# A nanobody against a Nocardia envelope stress response protein

The target is an Asp23/Gls24 family envelope stress response protein from Nocardia.

Target sequence: MSAPAEAGGSAPVPSSSSILSADEFRGRTTVSERAVRRLAARAACEVDGVAASPEVSARVVGDTAVLRARVPIVYPMPVAAVTDACRDHLMRRTHELSGLVVPRVDIDVSELVNPVEAARSVR

Starting nanobody, numbered sequentially along the chain: QVQLQESGGGLVQAGGSLRLSCAASGSTISGDTVGWYRQAPGKQREFVAISFGEDTIYAGSVKGRFTISRDNAKNTVYLQMNSLEPEDTAVYYCNVRRGNADYWGQGTQVTVSA

In silico complex, binder last:
């Protein structure tokens, strides 16, 4: 008794689905967390005083995203002012770009970057 | 170091209105992100409205019916709720975000009867 290579030739599966069509089920498109992280990191770079390569993590639930950003800041710019500006910008800009509501953005300063050394470090 | 006291909840018939208030003490909240959230029985807490900088954002389910506002002189945040529906029944929470810190009120019950 060998295992059958079952090739029943039976079954187009599509019409046997008891659920709505795949298109109707997928009509509610979800923005991925990876896409949100990418667009938010790019948005953070738009903020005056944010140095290169901020890192953003995102948690998306329904139409809402919560962000945490690790942001390098150009020394000696005022850290609190830069982080406040970055927070507000990410809340507004991520919503504009993704349609998600961003009710919370946590900013952690990853480093203070010396403008002279930052210019030399550009590659 | 912000304490929040909420008021204005209660029982209201569908189609009615309520105004929630959130009085802040301990420090001025004029520069903070402020918001309202709600939690219905058996559901996760969900976003209702936020105000930050010159912007306001609403959940789609309340847009056009609810209005967040603040009175900086009174250090108070409001939620005007019009055209209430039974689905709006929840505990409503005031939130203030300052930097990464969260401050929450204790919540006020809103019950909308059919």
């Amino acid at each position: 008794m060998s295992a059958p290579a079952e090739a029943g030739g039976s079954a187009p599966v599509p019409s046997s689905s008891s659920i709505l069509s795949a298109d109707e089920f997928r009509g509610r498109t979800t923005v991925s967390e990876r896409a949100v992280r990418r667009l938010a990191a790019r948005a953070a770079c738009e903020v005056d005083g944010v140095a290169a390569s901020p890192e953003v993590s995102a948690r998306v639930v329904g139409d809402t995203a919560v962000l945490r950003a690790r942001v390098p800041i150009v020394y000696p710019m005022p850290v609190a002012a830069v982080t406040d500006a970055c927070r507000d910008h990410l809340m507004r800009r991520t919503h504009e770009l993704s349609g998600l509501v961003v009710p919370r953005v946590d900013i952690d300063v990853s480093e203070l970057v010396n403008p002279v050394e930052a210019a030399r470090s550009v590659r | 170091q912000v304490q929040l006291q909420e008021s204005g909840g209660g029982l209201v018939q569908a189609g009615g209105s309520l105004r929630l208030s959130c009085a802040a003490s301990g420090s001025t909240i004029s520069g903070d992100t402020v918001g309202w959230y709600r939690q219905a029985p058996g559901k996760q807490r969900e976003f209702v409205a936020i105000s930050f900088g010159e912007d306001t954002i609403y959940a789609g389910s309340v847009k056009g019916r609810f209005t967040i506002s603040r009175d900086n002189a009174k250090n108070t945040v409001y939620l005007q709720m019009n055209s209430l529906e039974p689905e709006d029944t929840a505990v409503y929470y005031c939130n203030v975000r300052r930097g990464n810190a969260d401050y929450w009120g204790q919540g006020t019950q809103v019950t909308v009867s059919a």

All structures and binding effects here are computed predictions that only experiments could confirm.

## CDR3 and the target's arginines

The binder's Gly99 hydrogen-bonds through its backbone to target Arg87. How does binding shift, if at all, with Gly99Glu?

Predicted binding shifts sharply downward, and the starting design remains the parent sequence. The variant has no reliable bound structure. Although glutamate could in principle pair with arginine, the loop may need glycine's small size or backbone freedom.

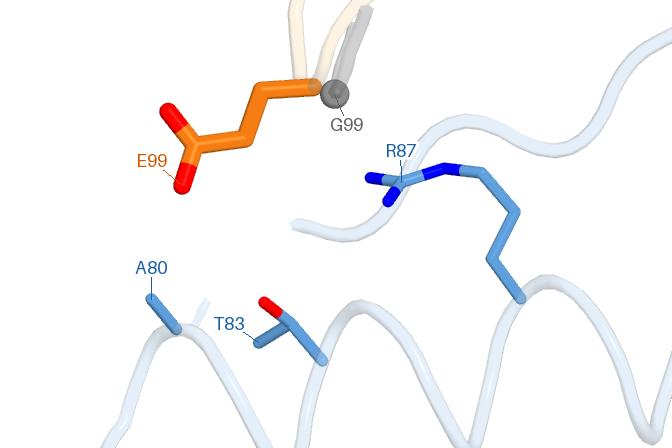
Gly99Glu overlaid on the parent pose near target Thr83 and Arg87, with the old residue gray, the new orange and the target blue. These views use one predicted model apiece and draw its polar contacts as dashes; the text goes by what most predictions agree on, which may be fewer bonds.

The binder's Arg97 forms a salt bridge with target Asp106 and lies against target Arg104 despite their like charges. How does Arg97His alter the interaction?

The predicted interaction is greatly diminished. No convincing binding arrangement emerges, perhaps because the shorter, mostly neutral histidine cannot reproduce arginine's reach.

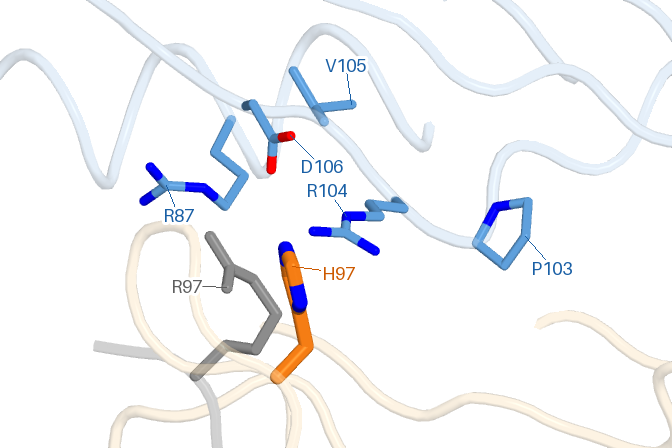
Arg97His beside target Pro103, Arg104 and Asp106.

## CDR1 against the target helix

The binder's Thr33 only grazes target Asp88 and Met91. Is Thr33Ser worth making?

Probably, yes. A gain in binding is predicted, and this variant becomes the parent sequence. Serine touches the same residues just as lightly, while binder Ile50 gains contact with target Met91 and binder Asn100 loses a hydrogen bond to target Asp108. Removing a methyl group may let the interface settle differently, but serine's own contacts do not explain the gain.

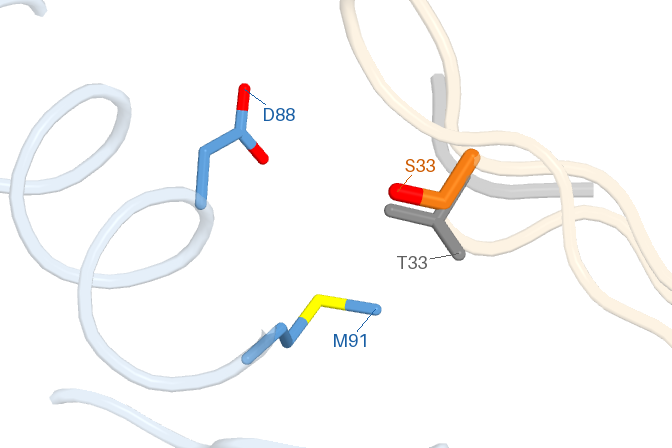
Thr33Ser facing target Asp88 and Met91.

Suppose the binder's Ser33, in only marginal contact with target Asp88 and Met91, is replaced in turn. Would Ser33Asn be an upgrade?

Yes, a predicted upgrade, and it is carried forward. Asn33 hydrogen-bonds to target Asp88. Its amide extends farther than a serine or threonine hydroxyl, which probably brings a donor within reach of the carboxylate.

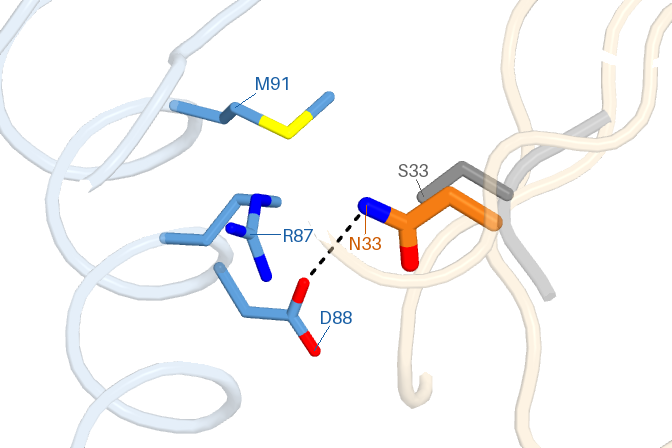
Ser33Asn with target Arg87, Asp88 and Met91.

## CDR3 along the target strand

The binder's Asn100 hydrogen-bonds to target Arg87 and the backbone of target Ile107, rests against target Asp106, and bonds through its own backbone to target Arg104. Is the nanobody a worse binder after Asn100Asp?

Yes, it is predicted to bind far worse than the parent sequence. Aspartate keeps the Ile107 bond and forms a salt bridge with Arg87, but loses the Arg104 bond and sets a negative charge against Asp106. Repulsion and the loss of the amide probably outweigh the new ion pair.

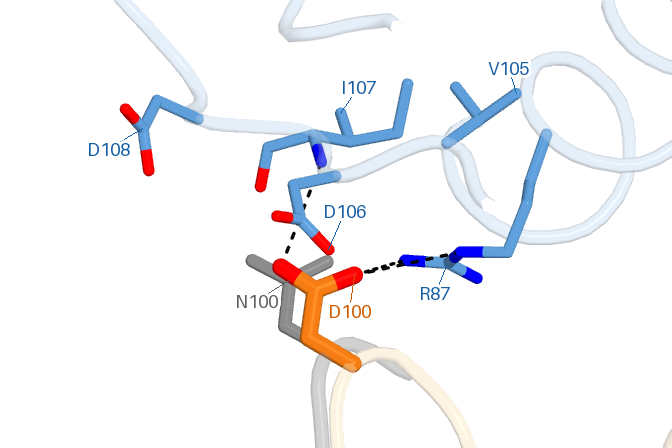
Asn100Asp among target Arg87, Asp106 and Ile107.

The binder's Asn100 touches both acidic Asp106 and basic Arg87 on the target. Which way, if any, does binding move with Asn100Arg?

It moves steeply downward in the prediction, with no dependable docking. Arginine is probably too long for asparagine's hydrogen bonds and may be repelled by target Arg87.

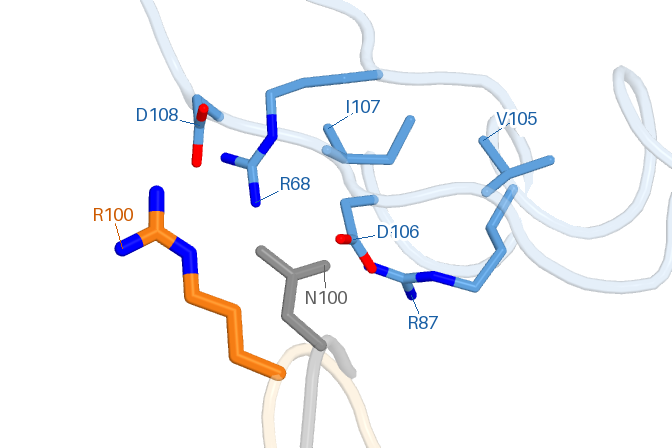
Asn100Arg overlaid on the parent pose near target Arg87, Asp106 and Asp108.

The binder's Asp102 makes a salt bridge with target Arg104. What does Asp102Arg do to the interaction?

The computed interaction is much weaker, and the nanobody's placement becomes uncertain. The likely cause is that reversing the charge turns attraction into repulsion.

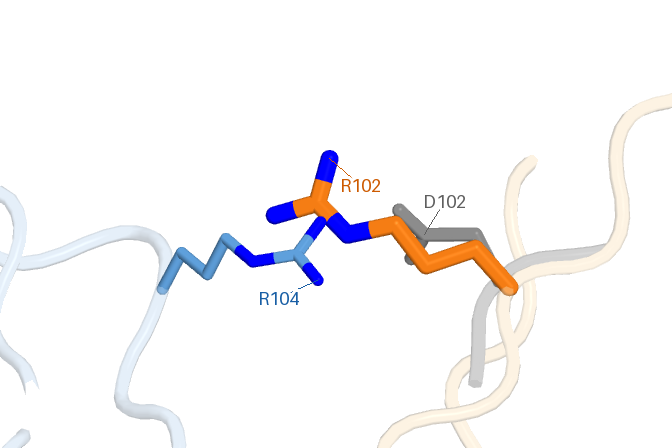
Asp102Arg overlaid on the parent pose beside target Arg104.

In the current parent sequence, Arg97 lies against target Arg104 and hydrogen-bonds to the backbone of target Pro103. Is Arg97Lys worthwhile?

Probably not, since binding is predicted to fall a long way. No trustworthy complex results, so positive charge alone seems insufficient. Arginine's flat guanidinium group can donate hydrogen bonds while stacking against another arginine, which lysine imitates poorly.

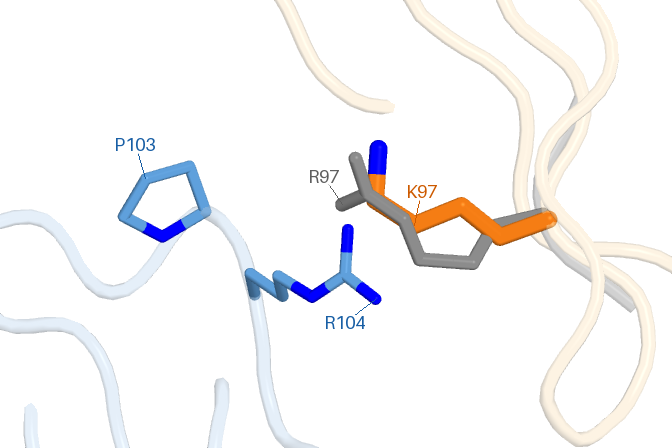
Arg97Lys overlaid on the parent pose by target Pro103 and Arg104.

## CDR2 and CDR1 around the helix

Phe52, in the binder's CDR2, rests on target Asp88, Met91 and Arg92. Would swapping in Phe52Trp be an upgrade?

No, a predicted downgrade. Tryptophan covers the same residues, but contacts disappear between binder Ile50 and target Met91, binder Asp55 and target Arg92 (a salt bridge), and the binder's Asn100 backbone and target Arg104. Although Asn100 regains its bond to target Asp108, the larger ring seems to displace its neighbours.

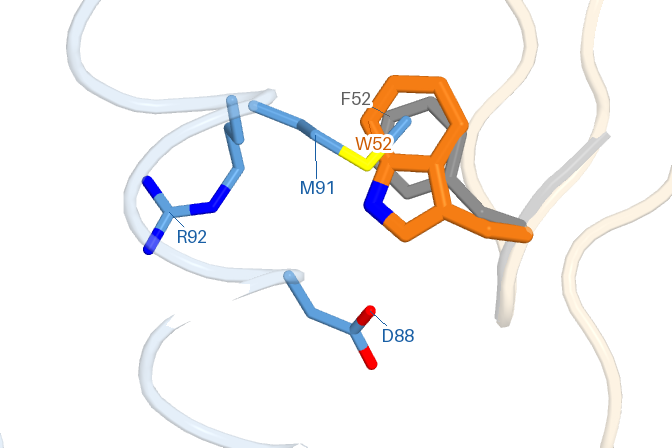
Phe52Trp against target Asp88, Met91 and Arg92, with the parent overlaid on the variant's pose.

The binder's Asn33 hydrogen-bonds to target Asp88. Does Asn33Leu make a poorer binder than the parent sequence?

Yes, it is expected to bind much more weakly, and no clear binding mode is found. Leucine is similar in size but cannot hydrogen-bond through its side chain, so it probably crowds the carboxylate with nonpolar bulk.

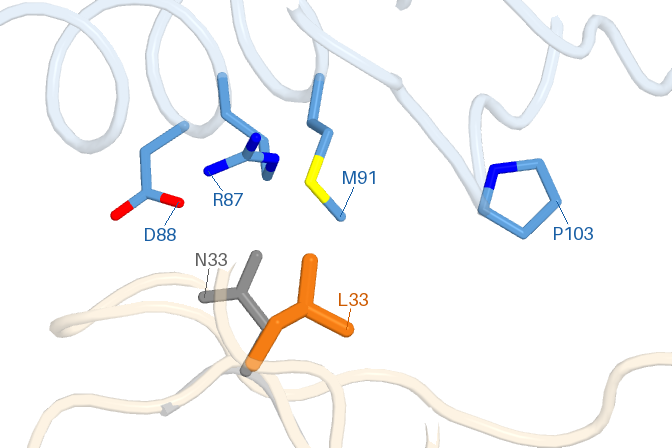
Asn33Leu overlaid on the parent pose near target Arg87, Asp88 and Met91.

Ile50, in the binder's CDR2, sits against target Met91 and Pro103. How does binding shift, if at all, with Ile50Met?

Predicted binding shifts upward, and Met50 joins Asn33 in the parent sequence. It touches the same target residues, while binder Ile57 loses contact with target His95. The flexible, unbranched chain may fit this hydrophobic patch more comfortably, though the contacts alone do not establish why.

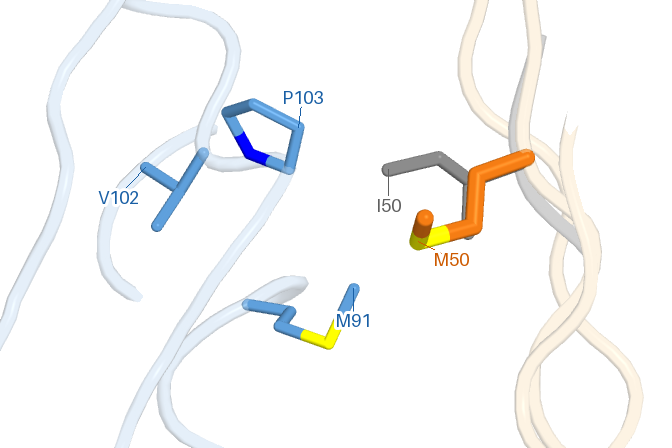
Ile50Met beside target Met91, Val102 and Pro103.

Gly31, in the binder's CDR1, has no consistent contact with the target. How does the Gly31Thr substitution affect the interaction?

It leaves the predicted interaction essentially unaltered, and the parent sequence keeps glycine. Threonine finds no lasting partner either, probably because the position lies outside the interface.

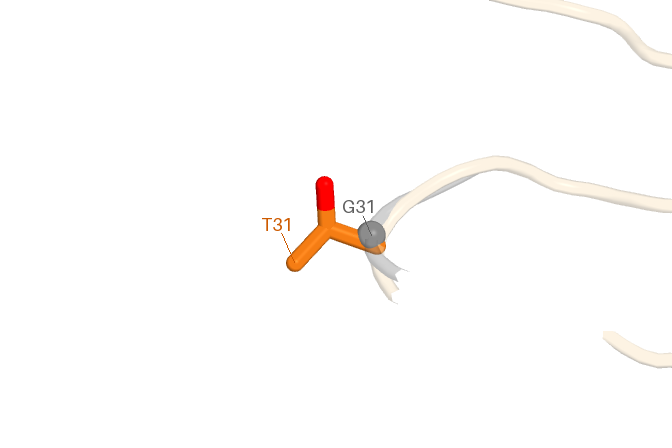
Gly31Thr, with no target residue near enough to draw.

## Polar contacts across strand and helix

The binder's Asn100 links Arg87 on the target helix to Arg104, Asp106 and Ile107 on the target strand. Is Asn100Tyr worth adopting?

Probably not, as a large loss of binding is predicted. The variant cannot be placed with confidence, and its bulky ring is unlikely to fit where the compact amide sits.

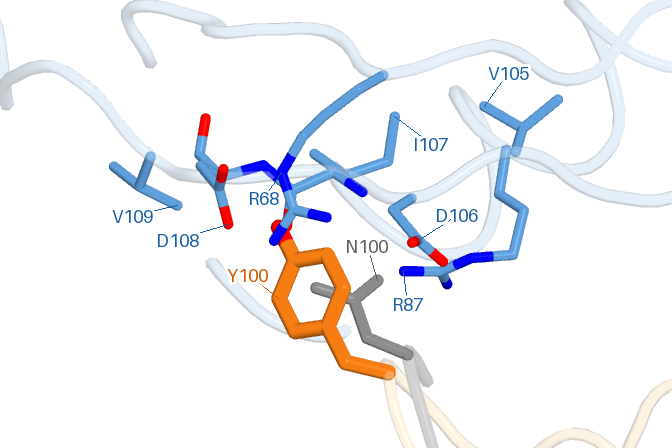
Asn100Tyr overlaid on the parent pose near target Arg87, Asp106 and Ile107.

Suppose the binder's Asn33, the hydrogen-bond partner of target Asp88, becomes aspartate. Would Asn33Asp be a step up?

No, it is a large predicted step down, leaving the bound geometry unresolved. The shape hardly changes, but a donor becomes a negative charge that probably repels Asp88. Together with the leucine variant, this suggests that size alone is not enough.

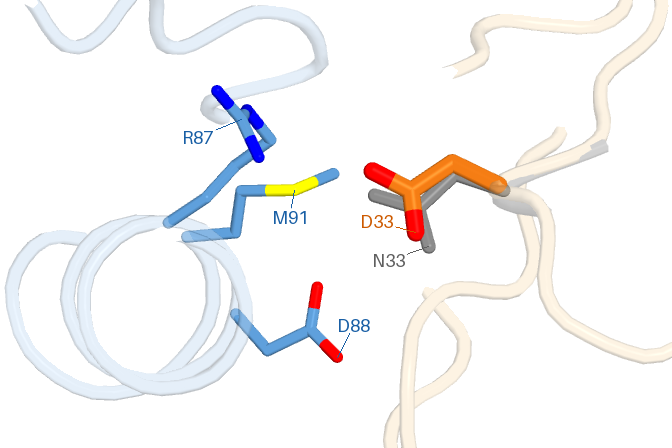
Asn33Asp overlaid on the parent pose facing target Arg87, Asp88 and Met91.

The amide of binder Asn100 bonds to the target's Arg87 and Ile107 backbone. Is binding worse after Asn100His?

Yes, computed binding is far worse, with no reliable model of the complex. Histidine can both donate and accept hydrogen bonds, but its ring presumably presents those groups in unsuitable positions.

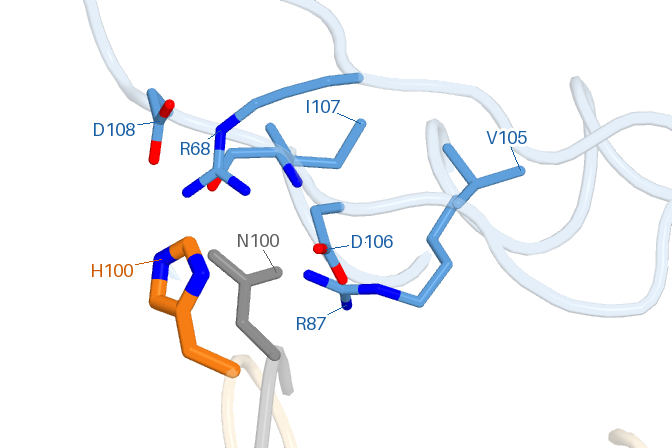
Asn100His overlaid on the parent pose among target Arg87, Asp106 and Ile107.

With binder Asn100 still bridging target Arg87 and Ile107, how does binding respond, if at all, to Asn100Gln?

Predicted binding drops sharply, and the docking is again uncertain. Glutamine keeps the amide and adds only a methylene group, suggesting that this site selects for length as well as chemistry.

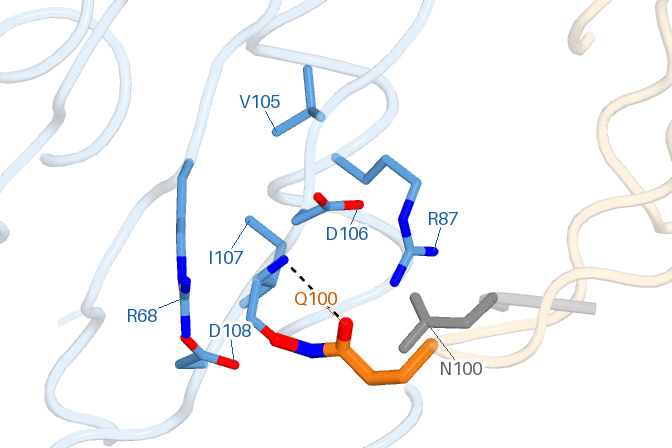
Asn100Gln with target Arg87, Asp106, Ile107 and Asp108.

The binder's Arg97 bonds to the backbone of target Pro103 and lies against positively charged target Arg104. How does Arg97Glu change the interaction?

The modelled interaction is severely diminished, without a credible bound structure. Glutamate might seem a natural partner for Arg104, but it cannot donate a hydrogen bond to the backbone. As with histidine and lysine, losing arginine's reach and flat end group probably matters most.

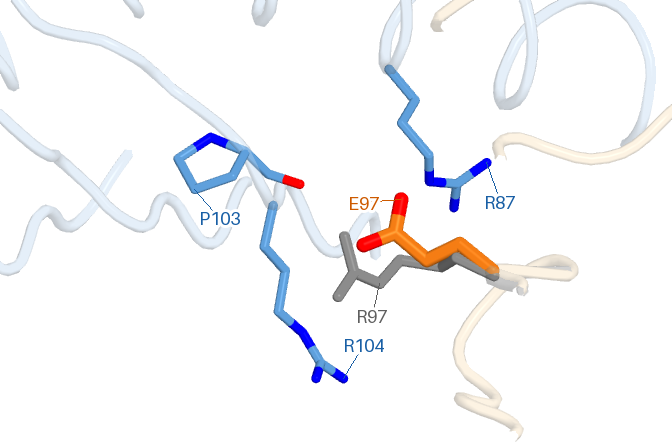
Arg97Glu overlaid on the parent pose near target Arg87, Pro103 and Arg104.

The binder's Gly99 meets target Arg87 through a backbone hydrogen bond. Would Gly99Trp be an upgrade?

No, a major downgrade is predicted, and no well-defined complex emerges. Since both an acidic and an aromatic side chain fare badly, limited space or a glycine-dependent loop shape is a plausible cause.

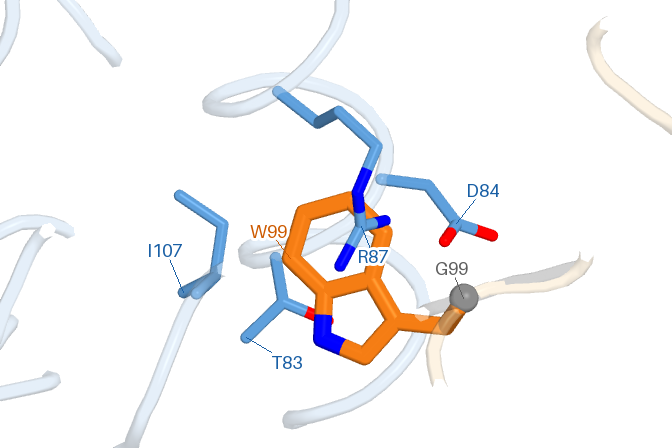
Gly99Trp overlaid on the parent pose near target Thr83, Asp84, Arg87 and Ile107.

## The interface as a whole

The best design carries Thr33Asn, reached by way of serine, and Ile50Met. It is predicted to bind far better than the starting nanobody, and its interface is modelled with confidence.

Final sequence: QVQLQESGGGLVQAGGSLRLSCAASGSTISGDNVGWYRQAPGKQREFVAMSFGEDTIYAGSVKGRFTISRDNAKNTVYLQMNSLEPEDTAVYYCNVRRGNADYWGQGTQVTVSA

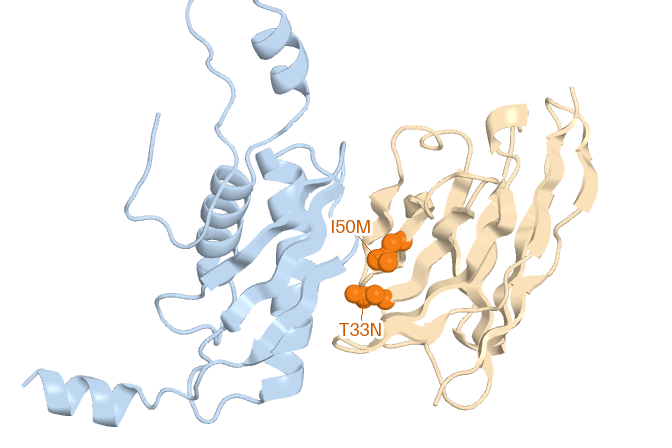
The final complex, with the target pale blue, the binder pale orange, and the Thr33Asn and Ile50Met side chains as orange spheres.

Along the target helix, the predictions favor a neutral hydrogen-bond donor, Asn33, opposite target Asp88, and Phe52 rather than tryptophan over target Asp88, Met91 and Arg92. They also favor flexible, hydrophobic Met50 against target Met91 and Pro103. The binder's Phe47 and Ile57 cover target Val101, and its Asp55 pairs with target Arg92, though no variant tests these positions.

In the binder's CDR3, the predictions favor the original residues: Arg97 against target Pro103 and Arg104, Gly99 beside target Arg87, the short amide of Asn100 between helix and strand, and acidic Asp102 opposite target Arg104. On the binder, they argue against leucine at position 33, negative charge at 33 or 100, added bulk at 52, 99 or 100, positive charge at 102, and replacing Arg97 merely because a like charge lies nearby.